Designing a minibinder for a clostridial ferritin/DPS protein

The target is a ferritin/DPS domain-containing protein from Clostridia, and the sequence used may be just one domain of it.

Target sequence: MDYEKKELLNQLHGPVNVPHVNEPYPPIKVMEANPRYARILLESYAGNVSEMTAINLYLYHHYDSDDELPEFADIVEAVAIVEMHHLEILAKLIILLGGDPRYHGSDGAWWSGRYVDYLTGEPCLQIHADIRAESAAITQYRQQIIAIDDPYVQAMLQRIIKDEQLHLAIFRKLLNKYCPKPSCKP

The site is mostly helical surface with a few loop residues, and it mixes charged, polar and hydrophobic side chains. The binder is a 63-residue miniprotein.

Starting binder: MTKEERRERTVKYIVWQLEQQARRRGGEDFEVDEEWVYNKLRPYFDSPEEIEAAFEEVLEQLR

Here is the predicted structure of the unmutated complex.
């Protein structure tokens, strides 16, 4: 990136932590076309628990929380950008496996904005929902690694899980920082 | 991993998916759509007989 372009970008956004692990993504490859595997990946692409859902969940929480809790709002926007990279990776894998990455899950149901847990005006509930979304994504990717007997796909899903684990840790820190816990007694 | 172990894991995973979908609808009661469940199971099995067995087990675990 040339010096002028780098300076302009810094002026537009300021310093933003990029919430992905410092590890390259493996090559976007498959052993062979497998439409069954493409259909499995469609669930994480645009199903109920999916990158499409996470992107839109985090974008809405960004819009809604920006005035009340700007650190959270900035972080969820940055996390959403990483999830857009995951969406692209899944789309490319689906194409290589012989599928078509339209916005529906493995069951053929079109993605719906109803999948988003809006929680308008409730930033602490929003952080809780974001934690649940990251946990569900990790669970789902782990199951897909078991179901998909393709080492290139498995390696990529393992790498994506590392980002989701980082996101989970970030959201837990935000919860602890901003959301008071009730007193607990043994 | 045996064929039976893969089936058991897949059924548990599909039940988990159905539970996540129910939660995201605001905790309202959801109705299990037979075609929808079949479509979720289809990519994991080679035969209609396997899908039928898995479908019955999904319904059993949802009770």
């Amino acid at each position: 990136m040339d010096y002028e372009k780098k300076e302009l970008l810094n002026q537009l956004h300021g310093p933003v932590n990029v919430p992905h692990v410092n590890e390259p993504y493996p090559p976007i490859k498959v052993m062979e076309a497998n439409p069954r595997y493409a259909r499995i990946l469609l669930e994480s692409y645009a199903g109920n628990v999916s990158e499409m859902t996470a992107i839109n969940l985090y974008l809405y929480h960004h819009y809604d929380s920006d005035d009340e809790l700007p650190e959270f709002a900035d972080i969820v926007e940055a996390v959403a950008i990483v999830e857009m990279h995951h969406l692209e990776i899944l789309a490319k894998l689906i194409i290589l496996l012989g599928g078509d990455p339209r916005y529906h899950g493995s069951d053929g149901a079109w993605w719906s904005g109803r999948y988003v847990d809006y929680l308008t005006g409730e930033p602490c509930l929003q952080i809780h929902a974001d934690i649940r979304a990251e946990s569900a994504a990790i669970t789902q990717y782990r199951q897909q690694i078991i179901a998909i007997d393709d080492p290139y796909v498995q390696a990529m899903l393992q790498r994506i899980i590392k980002d989701e684990q980082l996101h989970l840790a970030i959201f837990r820190k935000l919860l602890n920082k901003y959301c008071p816990k009730p007193s607990c007694k043994p | 991993m045996t064929k039976e172990e893969r089936r058991e894991r897949t059924v548990k995973y599909i039940v988990w998916q159905l539970e996540q979908q129910a939660r995201r609808r605001g905790g309202e009661d959801f109705e299990v759509d037979e075609e929808w469940v079949y479509n979720k199971l289809r990519p994991y099995f080679d035969s209609p007989e396997e899908i039928e067995a898995a479908f019955e087990e999904v319904l059993e675990q949802l009770r």

All structures and binding outcomes here are computed, and none has been checked by experiment. Each trial edits the best design so far, called the reference, and is judged against it. The first reference is the starting binder, which has no reliably modelled position on the target.

Trial 1. Changing arginine 24 to glutamine, in the binder's first helix, makes predicted binding stronger. The binder now settles into a defined pose, with Gln24 hydrogen bonding to target Asn48, including its backbone, and resting against Asn48 and Tyr115. A neutral amide can both donate and accept hydrogen bonds, which probably suits this polar patch. This design becomes the reference.

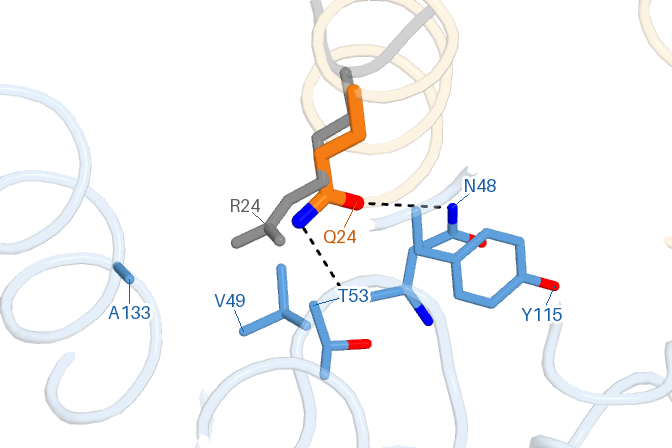
Arginine 24 to glutamine near target Asn48 and Tyr115, with the old side chain gray, the new one orange and target residues blue. In every panel, a dashed line is a polar contact in that particular model; the discussion ignores those that don't recur across predictions.

Trial 2. Arginine 25 to serine, tryptophan 36 to histidine and lysine 40 to serine together leave predicted binding about the same. Position 25 gives up a hydrogen bond to target Tyr115. In the second helix, His36 gains one to target Asp107 but no longer reaches Ala109, while Ser40 lacks the lysine's salt bridges to Glu43 and Asp107. Binder Asn39 also loses its bond to the Asp107 backbone. These contacts may be dispensable, or the changes may offset one another. The reference stays.

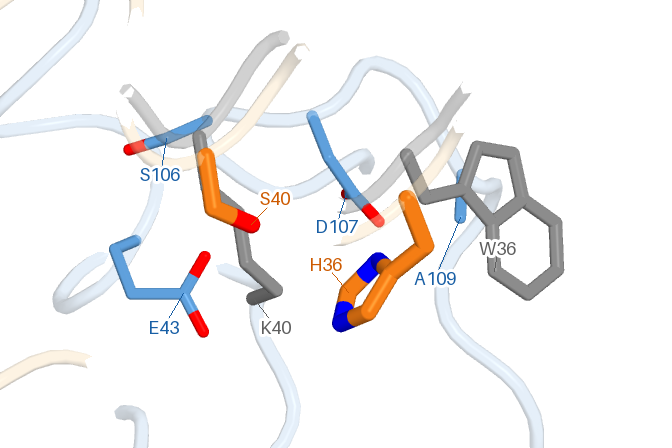
Tryptophan 36 to histidine and lysine 40 to serine, with target Glu43, Asp107 and Ala109.

Trial 3. Glutamine 17 to tyrosine is expected to reduce affinity sharply. Gln17, in the first helix, lies against target Glu43, whereas the variant has no dependable pose. A rigid aromatic ring may be too bulky here, and the edit is dropped.

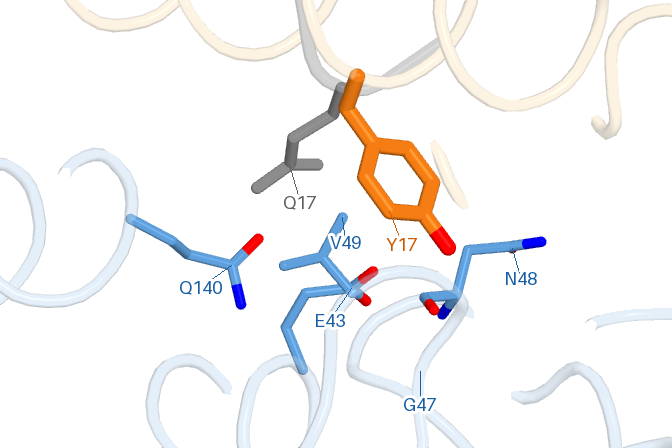
Glutamine 17 to tyrosine, overlaid on the reference pose near target Glu43, Asn48 and Val49.

Trial 4. With arginine 25 to leucine, proline 43 to histidine and phenylalanine 45 to tyrosine, predicted binding is much weaker. In the reference, Arg25 hydrogen bonds to target Tyr115, Pro43 nestles against target Arg36, Arg39 and Ile40, and the backbone of loop residue Phe45 bonds to Arg36. The variant cannot be placed with confidence. Losing the compact proline is a plausible cause, but the three effects cannot be separated, and none of the edits is kept.

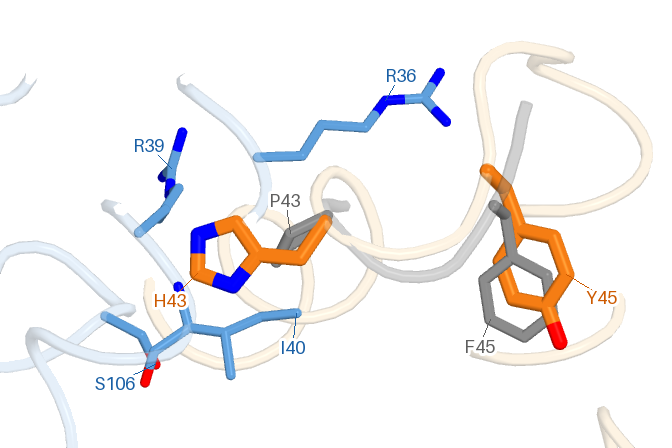
Proline 43 to histidine and phenylalanine 45 to tyrosine, overlaid on the reference pose beside target Arg36, Arg39 and Ile40.

Trial 5. Asparagine 39 to arginine gives weaker predicted binding. Asn39, in the second helix, touches target Asp107 and hydrogen bonds to its backbone, but with arginine the pose becomes uncertain. A positive charge near an aspartate might seem attractive, and the contacts do not explain the loss. The reference is unchanged.

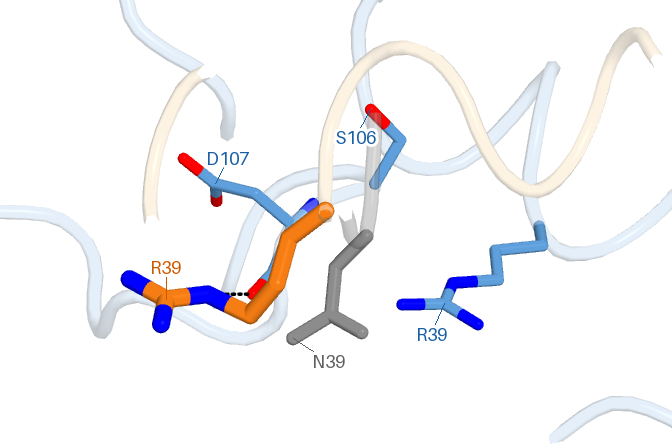
Asparagine 39 to arginine, with target Arg39, Ser106 and Asp107.

Trial 6. Combining arginine 6 to alanine, arginine 25 to lysine and lysine 40 to arginine is expected to reduce affinity greatly. Beforehand, Arg6 has no lasting target contact, Arg25 bonds to target Tyr115, and Lys40 pairs with target Glu43 and Asp107. Afterwards no clear pose emerges. Two of the swaps preserve charge, so side-chain shape may matter, though no single edit can be blamed. All three are discarded.

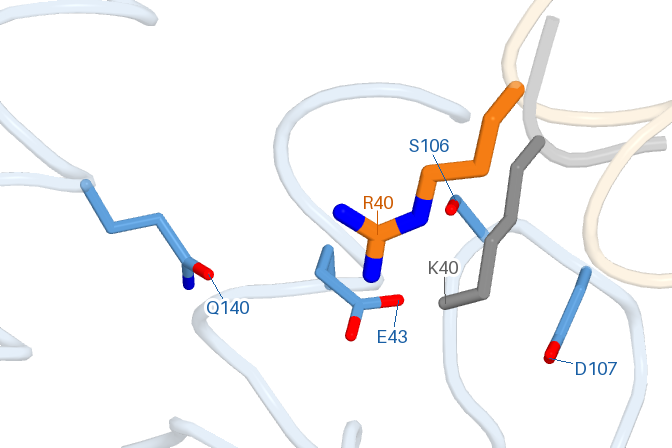
Lysine 40 to arginine, overlaid on the reference pose near target Glu43 and Asp107.

Trial 7. Predicted binding is much stronger with arginine 6 to tyrosine. Where the arginine, early in the first helix, held nothing steadily, the tyrosine ring lies on target Ile146 and Ala147. Binder Tyr13 also gains a hydrogen bond to target Gln140, while binder Asn39 loses its bond to the Asp107 backbone. Covering the hydrophobic patch likely anchors this end of the helix. The design is the new reference.

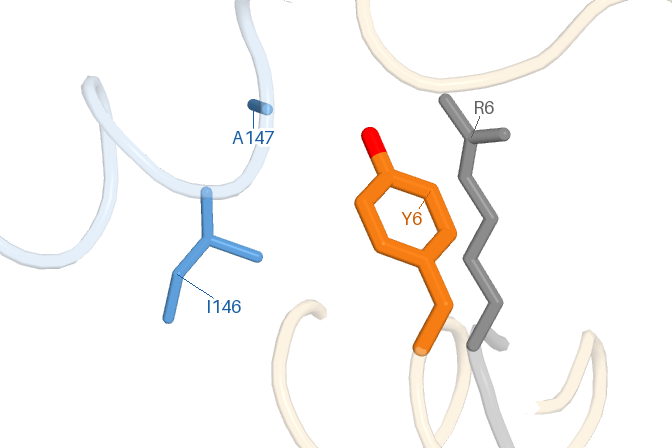
Arginine 6 to tyrosine, with target Ile146 and Ala147.

Trial 8. Glutamine 21 to arginine is expected to reduce affinity. Gln21, in the first helix, sits against target Asn48, but the arginine only grazes Asn48 and Asp107. Binder Gln17 also loses contact with target Glu43. The long, charged side chain seems to fit poorly and disturb its neighbour, so it is not kept.

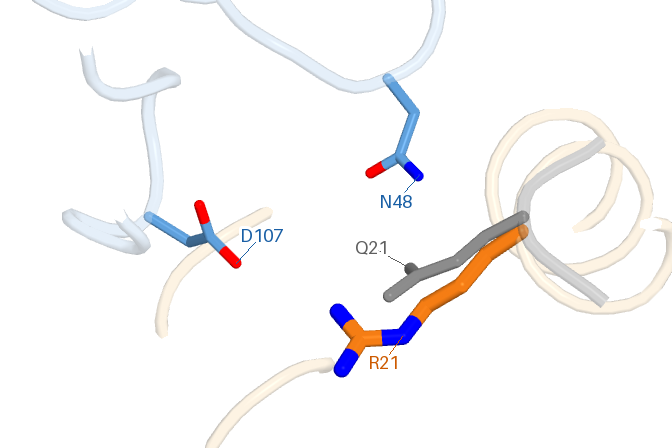
Glutamine 21 to arginine, with target Asn48 and Asp107.

Trial 9. After arginine 9 to phenylalanine, predicted binding is far weaker. Arg9, in the first helix, leans on target Ile146. The variant docks differently, with Phe9 against target Met84, His85 and Glu88. An extra exposed ring may favor a competing, poorer arrangement. The reference stands.

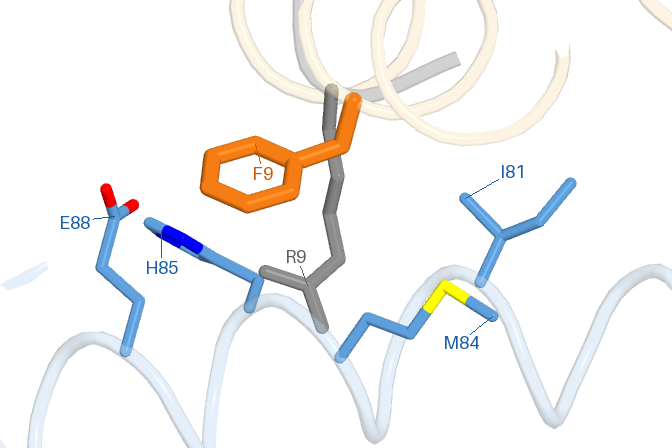
Arginine 9 to phenylalanine near target Met84, His85 and Glu88, with the old binder overlaid on the new pose.

Trial 10. Tyrosine 44 to methionine makes predicted binding much weaker. Tyr44, at the end of the second helix, spans target Ile40 and Ala147, and without it no firm pose is found. Methionine is hydrophobic too, but its flexible chain probably cannot replace a broad, flat ring. Tyrosine stays.

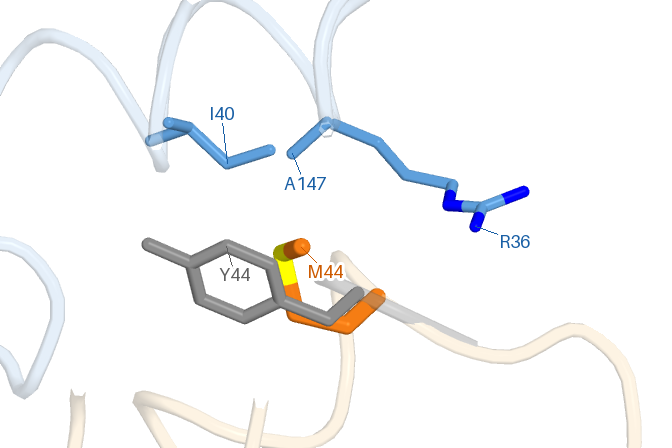
Tyrosine 44 to methionine, overlaid on the reference pose beside target Ile40 and Ala147.

Trial 11. A large drop in affinity is expected from proline 43 to glutamate. Pro43 fits against target Arg36, Arg39 and Ile40, and its backbone accepts a hydrogen bond from Arg36. The variant has no trustworthy pose, despite offering a negative charge to two arginines. As the histidine in trial 4 also hinted, proline's compact shape or its effect on the backbone seems important. The edit is rejected.

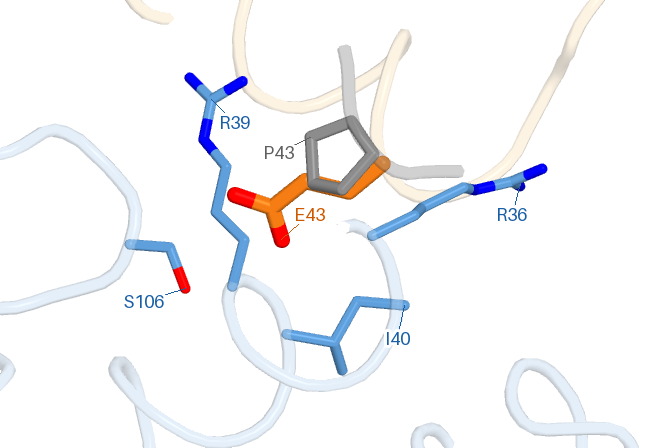
Proline 43 to glutamate, with target Arg36, Arg39 and Ile40.

Trial 12. Glutamine 17 to arginine leaves predicted binding far weaker. The glutamine's contact with target Glu43 gives way to an unresolved pose. Arginine could in principle pair with that glutamate, but like tyrosine it may need more room than there is. The reference holds.

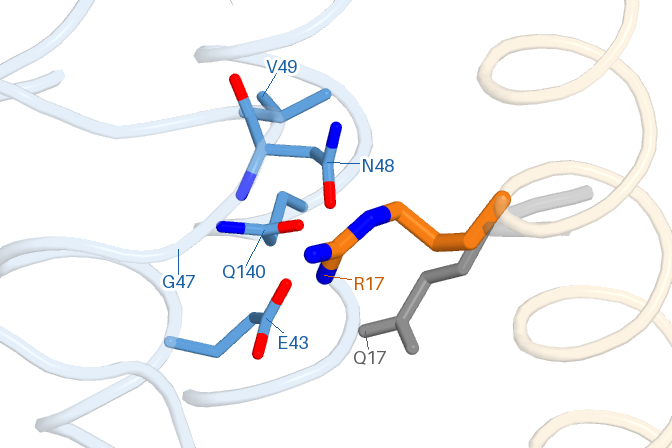
Glutamine 17 to arginine, overlaid on the reference pose near target Glu43, Asn48 and Gln140.

Trial 13. Glutamine 17 to lysine is expected to reduce affinity steeply. Again the residue lying on target Glu43 is replaced, and again the binder cannot be reliably placed. Tyrosine, arginine and lysine all reach farther than glutamine, which suggests a cramped position. Gln17 is retained.

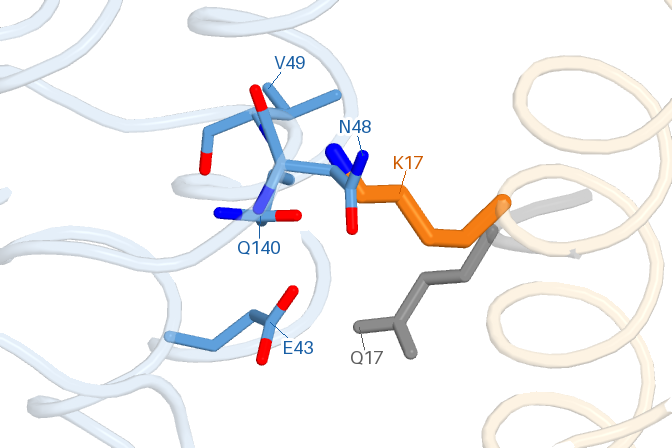
Lysine replacing glutamine 17, overlaid on the reference pose near target Glu43, Asn48 and Val49.

Trial 14. With methionine 1 to arginine, predicted binding is much weaker. Met1, just ahead of the first helix, rests on target Ile146, which the arginine scarcely reaches. Losing hydrophobic cover may contribute, although one terminal contact hardly explains so large a change. The edit is dropped.

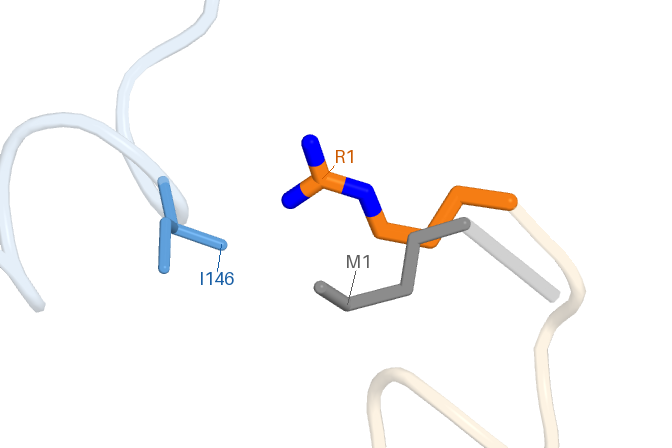
Methionine 1 to arginine, with target Ile146.

Trial 15. Arginine 23 to glutamate, glutamine 24 to threonine and tryptophan 36 to tyrosine together give weaker predicted binding. Glu23 removes a positive charge close to target Arg132 but forms no lasting contact. Thr24 keeps a hydrogen bond to target Asn48, yet loses the glutamine's backbone bonds and packing with Asn48 and Tyr115. Tyr36 touches and bonds to target Asp107 as the tryptophan did, while binder Asn39 and Lys40 no longer pack against it. Threonine's short reach is one possible cause, but it is not tested alone. The reference remains.

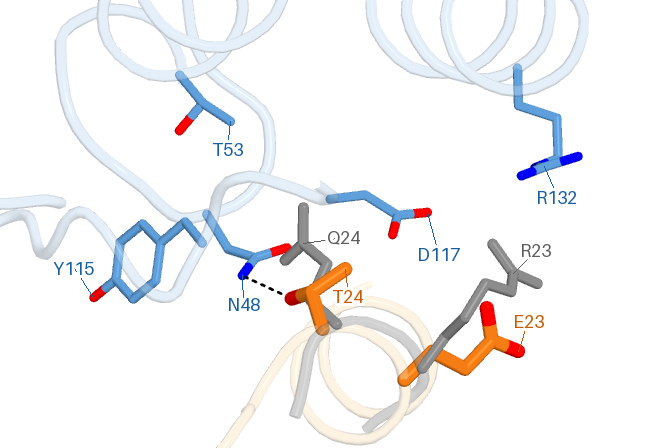
Glutamine 24 to threonine and arginine 23 to glutamate, with target Asn48, Tyr115 and Arg132.

Trial 16. Arginine 42 to glutamate is expected to enhance affinity. In the second helix, Arg42 sits close to the like charge of target Arg39, and Glu42 forms a salt bridge with that same residue. Turning repulsion into attraction is the likely source of the gain. This becomes the reference.

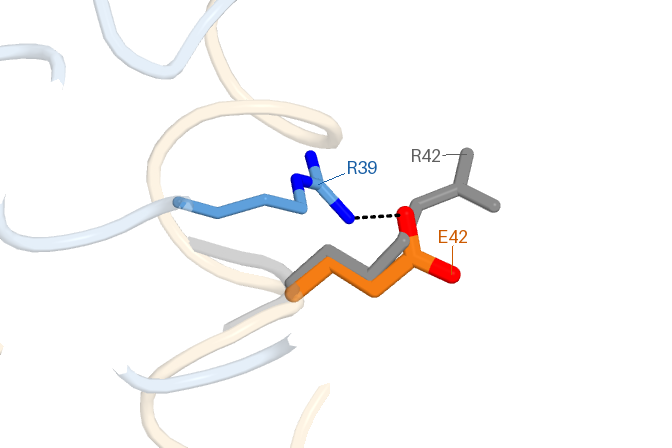
Arginine 42 to glutamate, with target Arg39.

Trial 17. Glutamine 21 to methionine, tryptophan 36 to alanine and asparagine 39 to arginine together make predicted binding stronger. Met21 keeps the contact with target Asn48, and Ala36 still touches target Asp107, though not Ala109. Binder Arg39 retains a backbone hydrogen bond to target Arg39 and its packing on Asp107, and adds a bond to the Asp107 backbone. Meanwhile, binder Gln24 loses its packing and backbone bond with Asn48, and binder Arg25 loses a bond to Asn48.

Arginine at 39 lowered predicted binding in trial 5, so its effect may depend on its surroundings. Removing the nearby tryptophan might make room, or the earlier edit at 42 might ease charge crowding, but no edit here can be credited alone. All three are kept.

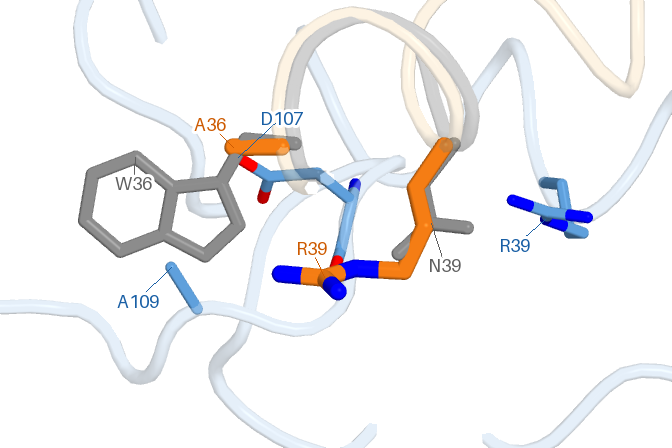
Asparagine 39 to arginine and tryptophan 36 to alanine, with target Arg39, Asp107 and Ala109.

The design from trial 17 is the best overall, carrying Tyr6, Met21, Gln24, Ala36, Arg39 and Glu42. Its modelled interface is confident, and its predicted binding is far stronger than that of the start.

Final binder: MTKEEYRERTVKYIVWQLEQMARQRGGEDFEVDEEAVYRKLEPYFDSPEEIEAAFEEVLEQLR

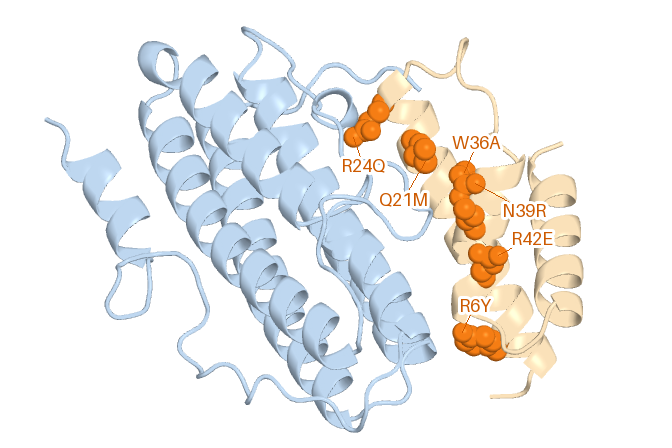
The final complex, with the target pale blue, the binder pale orange and side chains that differ from the start as orange spheres.

For this target, the predictions favor hydrophobic cover over its Ile40, Ile146 and Ala147, supplied by binder Tyr6 and Tyr44 with Met1 and Arg9 alongside. Along the first helix, they favor glutamine at 17 against target Glu43, an uncharged residue at 21, and glutamine at 24 to hydrogen bond with target Asn48. Binder Tyr13 and Trp16 also lie on the target around Gln140, though neither is varied.

Facing target Arg36 and Arg39, the predictions favor a compact proline at 43 flanked by acidic residues: Glu42 pairs with Arg39, and the untested Asp46 with Arg36. Binder positions 36, 39 and 40 meet target Asp107 and appear best judged together, with no large ring required at 36.

The predictions disfavor longer side chains at binder position 17, arginine at 1, 21, 24 or 42, phenylalanine at 9, and giving up Pro43 or Tyr44. An opposite charge nearby is not enough to justify an edit, since it appears to help only where the side chain also fits.